# Fitting a nanobody to a sulfur carrier protein

A phenylalanine sits on a strand of the molybdopterin synthase sulfur carrier subunit, offering a flat, water-avoiding ring to anything that approaches. Around it lie other nonpolar side chains, some arginines and the protein's C-terminal tail. This surface is our target, and the binder is a nanobody of 125 residues.

Target sequence: MATVTILYFASLREQLGREQETATVSAEGESVATLLSALRARDAALNDLFEQTPRIRVAINQALGSFQDSVRPGDELAFFPPMTGG

Starting nanobody: QVQLVESGGGLVQAGGSLRLSCAASGFTFSPEDMAWFRRAPGKEREFVAAIIWELGFTYYADSVKGRFTISRDHAKNTVSLQMNSLRPEDTAVYYCAANLSGGDDLEDPDGYDYWGQGTRVTVSA

Here is the predicted structure of the unmutated complex.
């Protein structure tokens, strides 16, 4: 099974009511943006949260990335909003 | 007043190691991103590494990946840069930088509002 683990932090975790999930990803990998688009299409709460939360950032395997970076089976994604009031 | 103070620079032989430290003070709120940049003589500032202060996620320039490690210590309000396998090309003044709001491009020096005065690193052949 070709999957990734997705972690949600701070207000994302709080509003979704979950801190992680698994998601199916192509065996060759795909961009974070493509994976997220598919998840948002199937989950209205996730879609609304990402639509209403500005400047969400992503990390891949503990390293900061972008939504255009590829993820592969076994990767861990973390989504988080700005952590300070800045 | 917000202050960033770098330390740990010096002269080292190629292949050697140094550890830089950046002490942060005067912040009302914690920084969002902290980073190291460097400037070699006659060149513009070049991104080295960044860390998300709260969560510890890191990002490195390709030229230093695998050799340098950025870390932070919440208790001491410090960010460190462990530099291993140093090369003469790493010779530069190293600057600590911070922002409060996060940036879209961690490599862009214009995304950082606070800067230290720098610590000089010289790597001899």
């Amino acid at each position: 099974m070709a999957t990734v683990t997705i972690l949600y932090f701070a207000s994302l975790r709080e509003q979704l009511g979950r801190e992680q999930e698994t998601a199916t990803v192509s065996a060759e990998g795909e961009s974070v943006a493509t994976l997220l688009s598919a998840l948002r299409a199937r989950d209205a709460a996730l879609n609304d949260l990402f639509e209403q939360t500005p400047r969400i950032r992503v990390a891949i395997n503990q390293a900061l990335g972008s939504f255009q970076d590829s993820v592969r089976p076994g990767d861990e994604l973390a989504f988080f909003p700005p952590m300070t009031g800045g | 007043q917000v202050q960033l103070v770098e330390s740990g620079g010096g002269l080292v032989q190629a292949g050697g190691s140094l550890r830089l430290s950046c002490a942060a003070s005067g912040f009302t709120f914690s920084p969002e991103d902290m980073a190291w940049f460097r400037r070699a003589p006659g060149k513009e500032r070049e991104f080295v590494a960044a860390i998300i202060w709260e969560l510890g996620f890191t990002y490195y320039a390709d030229s230093v990946k695998g050799r340098f490690t950025i870390s932070r210590d919440h208790a001491k309000n410090t960010v460190s840069l462990q530099m291993n396998s140093l090369r003469p090309e790493d010779t530069a003044v190293y600057y600590c930088a911070a922002n409060l709001s996060g940036g879209d491009d961690l490599e862009d020096p214009d995304g950082y509002d606070y800067w230290g005065q720098g610590t000089r690193v010289t790597v001899s052949a």

Numbering runs sequentially along each chain and follows no antibody scheme. That phenylalanine is the target's Phe80, and the nanobody meets it and its neighbours through the loops CDR1, CDR2 and CDR3.

Every structure here is computed, and every effect on binding is judged from those models rather than measured. Each step makes one substitution in the template, meaning the best design so far.

## Step 1: p.Phe57Ala

Problem: Were the binder to carry p.Phe57Ala, how would it fare against the template?

Solution: Far worse, by prediction. In CDR2, Phe57 rests against the target's Phe9, Ala59, Gln62, Leu64, Ala78 and Phe80. With alanine, no reliable bound arrangement emerges, probably because a methyl group cannot cover what the ring covers.

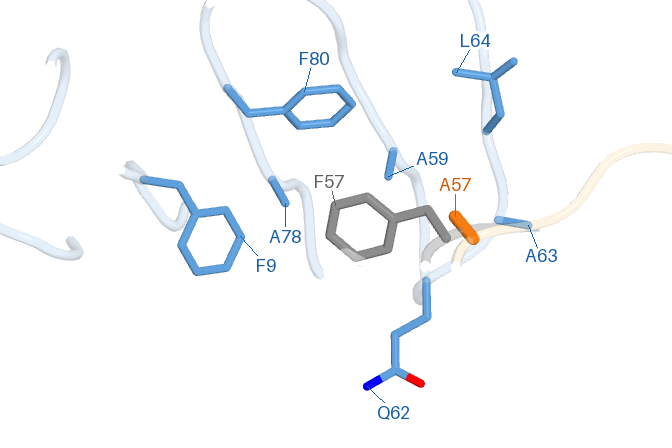
The p.Phe57Ala site, with the old side chain in gray, the new one in orange, and target residues including Phe9, Leu64 and Phe80 in blue. Dashes in these pictures mark polar contacts in a single prediction; the text goes by what most predictions agree on, which may be fewer bonds.

## Step 2: p.Ser101Asp

Problem: Is p.Ser101Asp in CDR3 worth making?

Solution: Not for binding, where little change is expected. Serine and aspartate alike hydrogen-bond to the target's Arg55 through their backbone, which may be why the added negative charge brings no clear benefit. The template keeps serine.

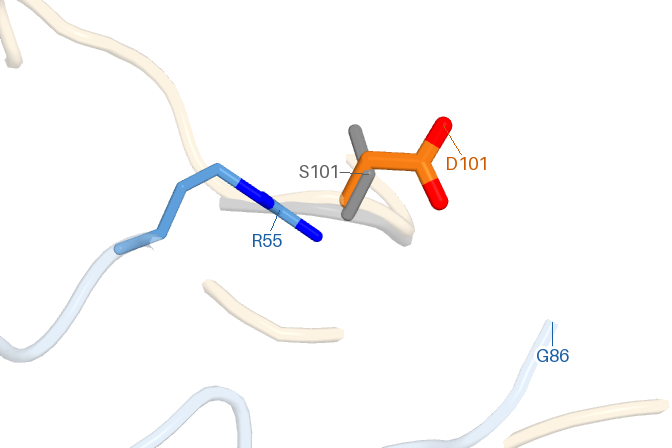
The p.Ser101Asp site with target residues Arg55 and Gly86.

## Step 3: p.Leu55Val

Problem: How does p.Leu55Val change binding?

Solution: It sharply erodes predicted binding. Leu55 in CDR2 nestles among the target's Phe9, Phe80 and Met83, whereas the valine variant cannot be placed with confidence. Valine is also nonpolar, but it is shorter and branches closer to the backbone, so it may fit this patch poorly.

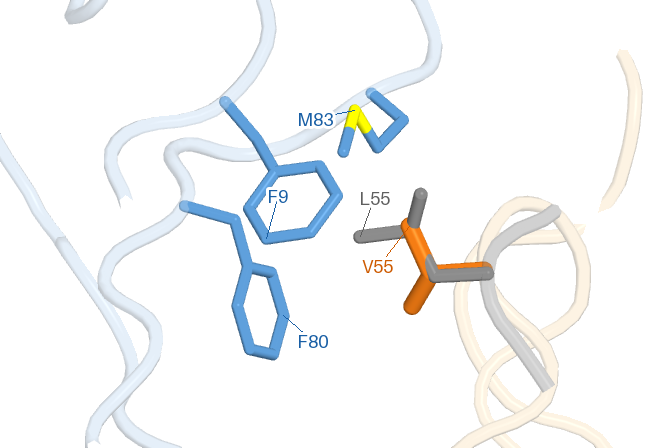
The p.Leu55Val site with target residues Phe9, Phe80 and Met83.

## Step 4: p.Leu100Gln

Problem: Does p.Leu100Gln damage binding to the target?

Solution: It doesn't; modelled binding is stable. This CDR3 residue bonds to the target's Thr84 through its backbone, and glutamine does the same. The binder's Phe57 loses contact with target Leu64 at no apparent cost. With nothing gained, leucine stays.

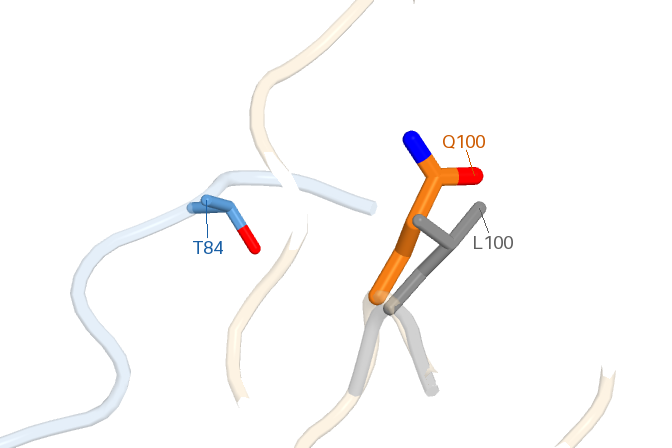
The p.Leu100Gln site beside the target's Thr84.

## Step 5: p.Tyr59Asp

Problem: Would you keep the p.Tyr59Asp variant or drop it?

Solution: Either way, predicted binding hardly shifts. Tyr59 in CDR2 only grazes the target's Leu64, while aspartate settles against it, and the binder's Asp104 gains a salt bridge to target Arg55. The added contacts bring no evident advantage, so the template is unchanged.

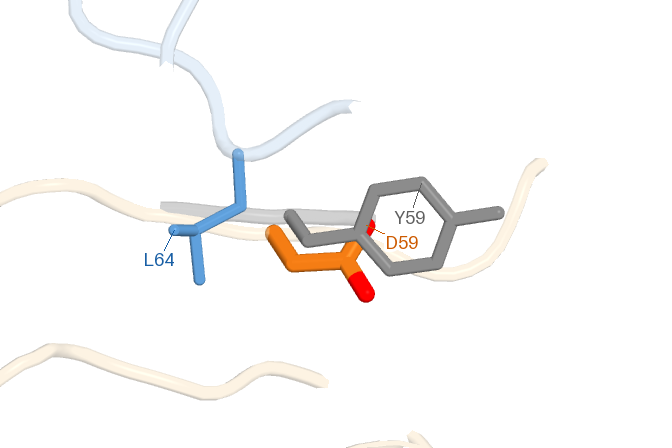
The p.Tyr59Asp site beside the target's Leu64.

## Step 6: p.Leu55Thr

Problem: Would p.Leu55Thr make a stronger or a weaker candidate?

Solution: Much weaker, the prediction suggests. Leucine's fit against the target's Phe9, Phe80 and Met83 gives way to an uncertain complex. Threonine has roughly valine's shape and carries a hydroxyl, so it plausibly combines short reach with unwelcome polarity.

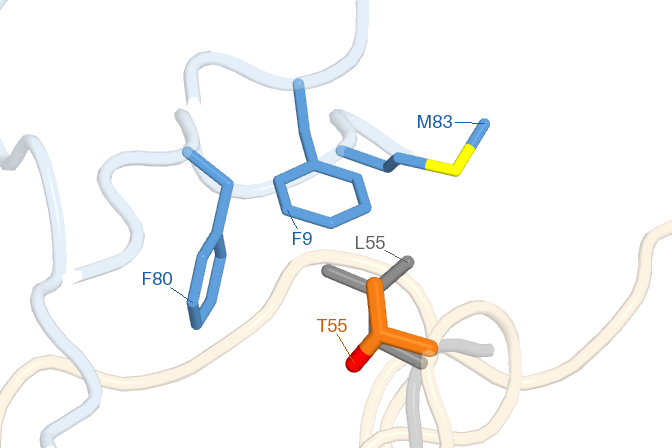
The p.Leu55Thr site with target residues Phe9, Phe80 and Met83.

## Step 7: p.Glu32His

Problem: How would a binder carrying p.Glu32His compare with the template?

Solution: It is predicted to be far worse. Glu32 in CDR1 forms a salt bridge with the target's Arg57 and lies against its Pro82 and Met83. It also hydrogen-bonds to the backbone of Met83 and Thr84, and to the Thr84 side chain. Histidine yields no dependable complex, perhaps because a mostly neutral ring cannot imitate a flexible carboxylate-bearing chain.

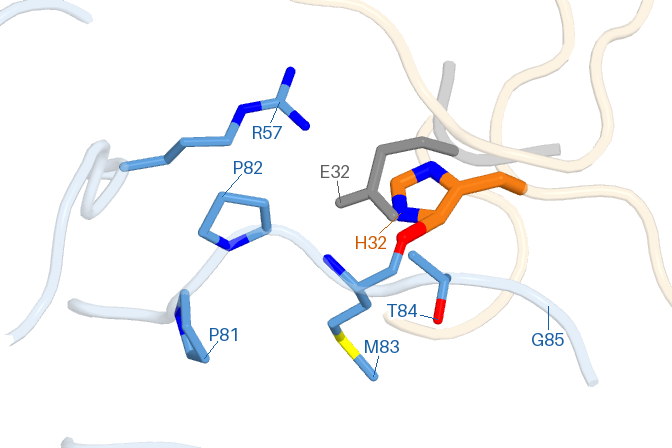
The p.Glu32His site with target residues including Arg57, Pro82, Met83 and Thr84.

## Step 8: p.Glu32Met

Problem: What about p.Glu32Met, is that worth it?

Solution: Probably not; binding is predicted to fall. Methionine is long and flexible like glutamate, but lacks the charge to pair with the target's Arg57 and is a poor hydrogen-bond partner for its tail. The binder's placement is again doubtful, suggesting that length alone is insufficient here.

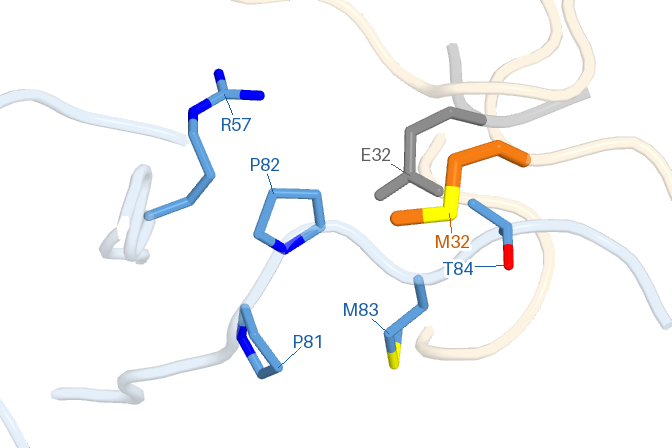
The p.Glu32Met site with target residues including Arg57, Met83 and Thr84.

## Step 9: p.Leu55Ser

Problem: Briefly, what does p.Leu55Ser do to binding?

Solution: It greatly weakens computed binding, and the model finds no convincing way to seat the nanobody. Small, polar serine presumably leaves bare the surfaces of target Phe9, Phe80 and Met83 that leucine shields from water.

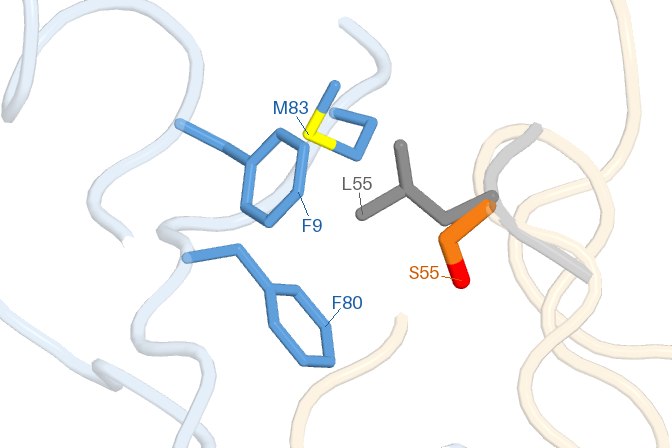
The p.Leu55Ser variant laid onto the template's pose, with target residues Phe9, Phe80 and Met83.

## Step 10: p.Leu106Val

Problem: Does p.Leu106Val harm binding?

Solution: It doesn't; predicted binding improves greatly, and this variant becomes the template. The CDR3 residue leans on the target's Leu64 both before and after, while the binder's Phe57 loses its own contact with Leu64. The smaller side chain may let the loops settle more comfortably, but the contacts do not explain so large a gain.

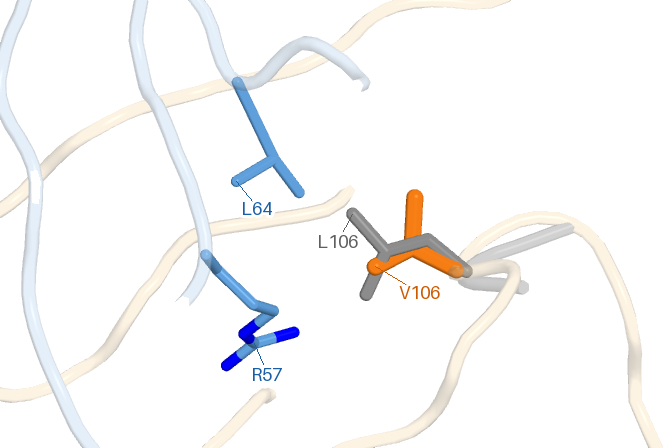
The p.Leu106Val site with target residues Arg57 and Leu64.

## Step 11: p.Ser101Gly

Problem: Should p.Ser101Gly be kept or dropped?

Solution: Either would do, as expected binding is about the same. Serine's backbone bond to the target's Arg55 disappears, and glycine makes no lasting contact. The binder's Glu32 also loses its hydrogen bonds to target Met83 and Thr84. These bonds seem dispensable in this setting, though the template retains serine.

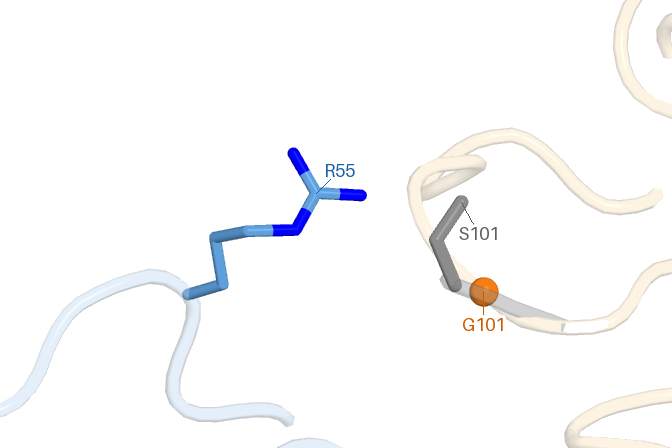
The p.Ser101Gly site beside the target's Arg55.

## Step 12: p.Leu55Val

Problem: With Val106 in the template, does p.Leu55Val give a stronger or a weaker candidate?

Solution: Weaker, according to the model. This time valine can be seen touching the target's Phe9 and Met83, but it misses Phe80, which leucine reaches. That supports the idea that valine is too short to span the patch.

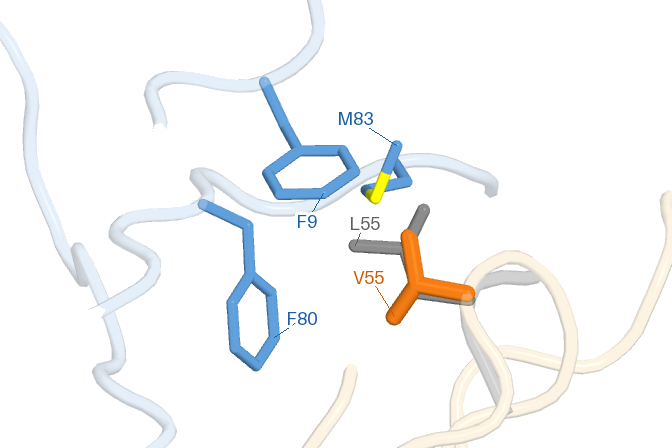
The p.Leu55Val site among the target's Phe9, Phe80 and Met83.

## Step 13: p.Glu54Met

Problem: Were the binder to carry p.Glu54Met, how would it fare?

Solution: Likely on par with the template in predicted binding. Either side chain at this CDR2 position lies against the target's Met83. The contact probably relies on the nonpolar stretch they share, with charge playing little part. Glutamate stays.

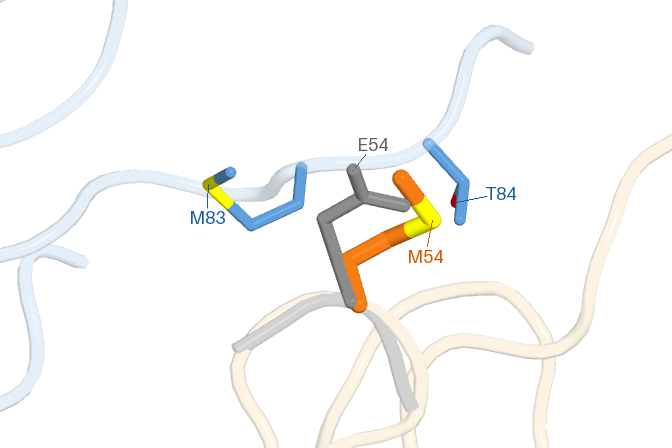
The p.Glu54Met site with target residues Met83 and Thr84.

## Step 14: p.Leu55Ile

Problem: Is p.Leu55Ile a worthwhile substitution?

Solution: Probably not; a large fall in binding is predicted. Isoleucine keeps contact with the target's Phe80 and Met83 but loses Phe9. Backbone hydrogen bonds from binder Leu100 to target Thr84 and from binder Gly102 to target Arg55 vanish too. Since isoleucine matches leucine in size, the position of its branch is the likely trouble.

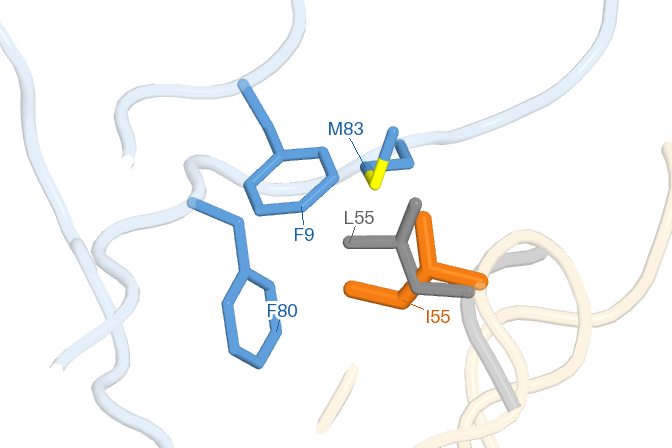
The p.Leu55Ile site with target residues Phe9, Phe80 and Met83.

## Step 15: p.Phe57Trp

Problem: In short, how does p.Phe57Trp affect binding?

Solution: It severely erodes modelled binding. The template's Phe57 fits against the target's Phe9, Ala59, Gln62, Ala78 and Phe80, but tryptophan gives no trustworthy complex. Taken with the alanine result, this suggests a space that needs filling yet cannot take a larger ring system.

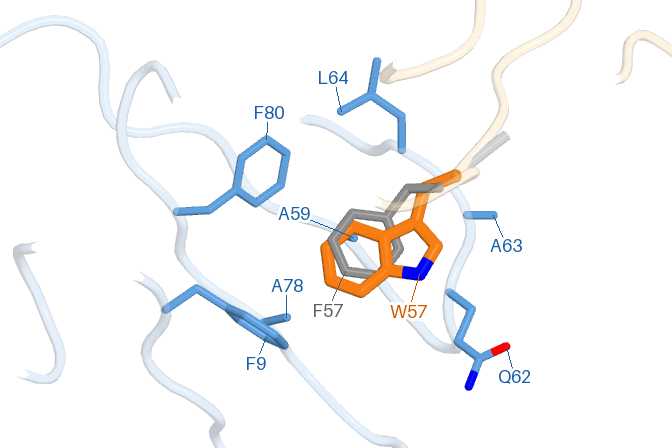
The p.Phe57Trp site with target residues including Phe9, Ala59, Ala78 and Phe80.

## Step 16: p.Phe29Ser

Problem: Is p.Phe29Ser damaging to binding?

Solution: It isn't; computed binding holds steady. Phe29 in CDR1 covers the target's terminal Gly85 and Gly86, whereas serine only brushes Gly86. A glycine-ended tail tends to be mobile and offers little nonpolar surface, so the ring may earn little there. The template keeps phenylalanine.

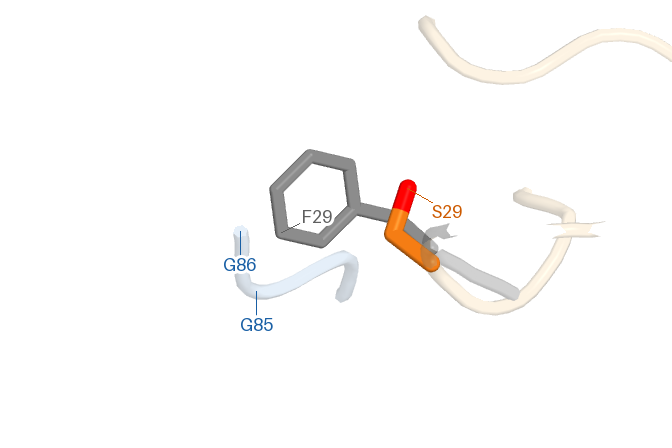
The p.Phe29Ser site with target residues Gly85 and Gly86.

## Step 17: p.Ile52Thr

Problem: Would you keep p.Ile52Thr or drop it?

Solution: Keep it; predicted binding improves, and Thr52 joins Val106 in the template. Like isoleucine, threonine at this CDR2 position touches the target's Leu64 and Phe80, offering a similar branch on a smaller, more polar side chain. Elsewhere the binder loses Glu32's salt bridge to target Arg57, Gly102's backbone bond to target Arg55 and Val106's contact with target Leu64. These changes leave the gain unexplained.

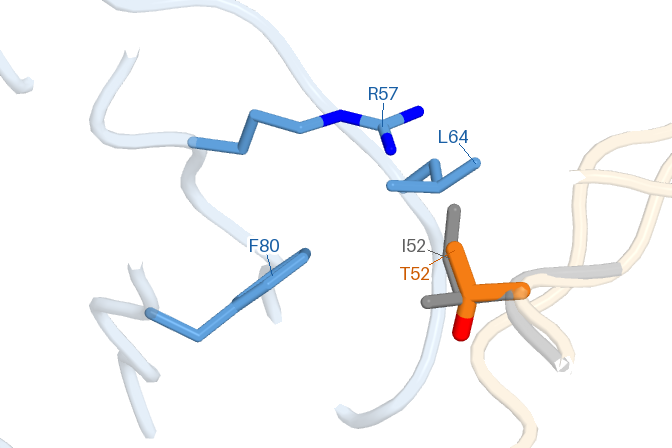
The p.Ile52Thr site with target residues Arg57, Leu64 and Phe80.

## Step 18: p.Leu55His

Problem: Would the p.Leu55His variant be a stronger or a weaker candidate?

Solution: Far weaker, by prediction. Histidine still meets the target's Phe9 and Phe80 but loses Met83. The binder's Glu32 regains its salt bridge to target Arg57, while it and Leu100 lose their hydrogen bonds to target Thr84. A flat, polar ring seems a poor substitute for leucine beside the target's tail.

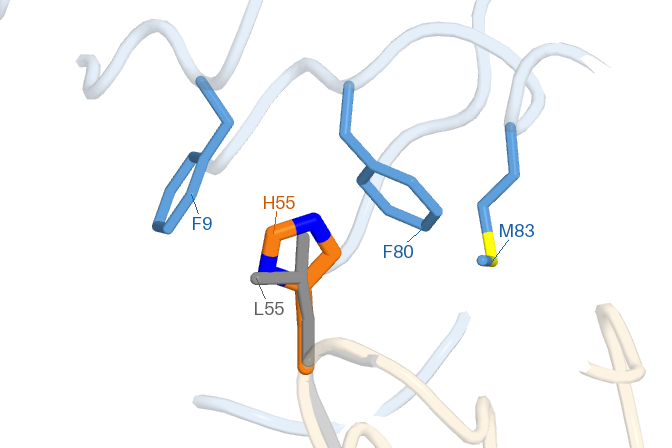
The p.Leu55His site with target residues Phe9, Phe80 and Met83.

## What this target wants

The best design carries p.Ile52Thr and p.Leu106Val. It is predicted to bind far better than the starting nanobody, and its interface is modelled with confidence.

Final nanobody: QVQLVESGGGLVQAGGSLRLSCAASGFTFSPEDMAWFRRAPGKEREFVAAITWELGFTYYADSVKGRFTISRDHAKNTVSLQMNSLRPEDTAVYYCAANLSGGDDVEDPDGYDYWGQGTRVTVSA

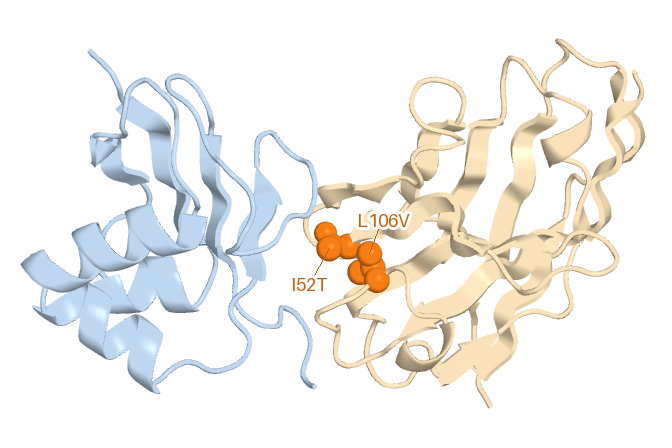
The whole final complex, with the target in pale blue, the binder in pale orange, and the side chains changed by p.Ile52Thr and p.Leu106Val as orange spheres.

The predictions favor a closely fitted CDR2 over the nonpolar patch around target Phe80. Binder position 55 wants leucine, which spans the target's Phe9, Phe80 and Met83. Every shorter, more polar or differently branched replacement tried does worse. Position 57 wants phenylalanine, with alanine apparently too small and tryptophan too large. Next door, the binder's Thr58 pairs backbone to backbone with target Gln62 and Leu64.

In CDR1, the models favor glutamate at position 32 over histidine or methionine. In the final complex it hydrogen-bonds to the target's Met83 and Thr84, while the binder's Asp33, never varied, supplies the salt bridge to target Arg57. No single bond accounts for the preference, since Glu32 can lose either its salt bridge or its hydrogen bonds without a predicted loss overall.

At binder positions 52 and 106, the predictions favor slightly smaller branched side chains, threonine and valine respectively, although the contacts do not say why. Positions 29, 54, 59, 100 and 101 tolerate the substitutions tried without benefiting from them. Overall, the predictions favor preserving the binder's Glu32, Leu55 and Phe57 and adjusting side-chain size around them, without counting on an extra contact to raise predicted binding.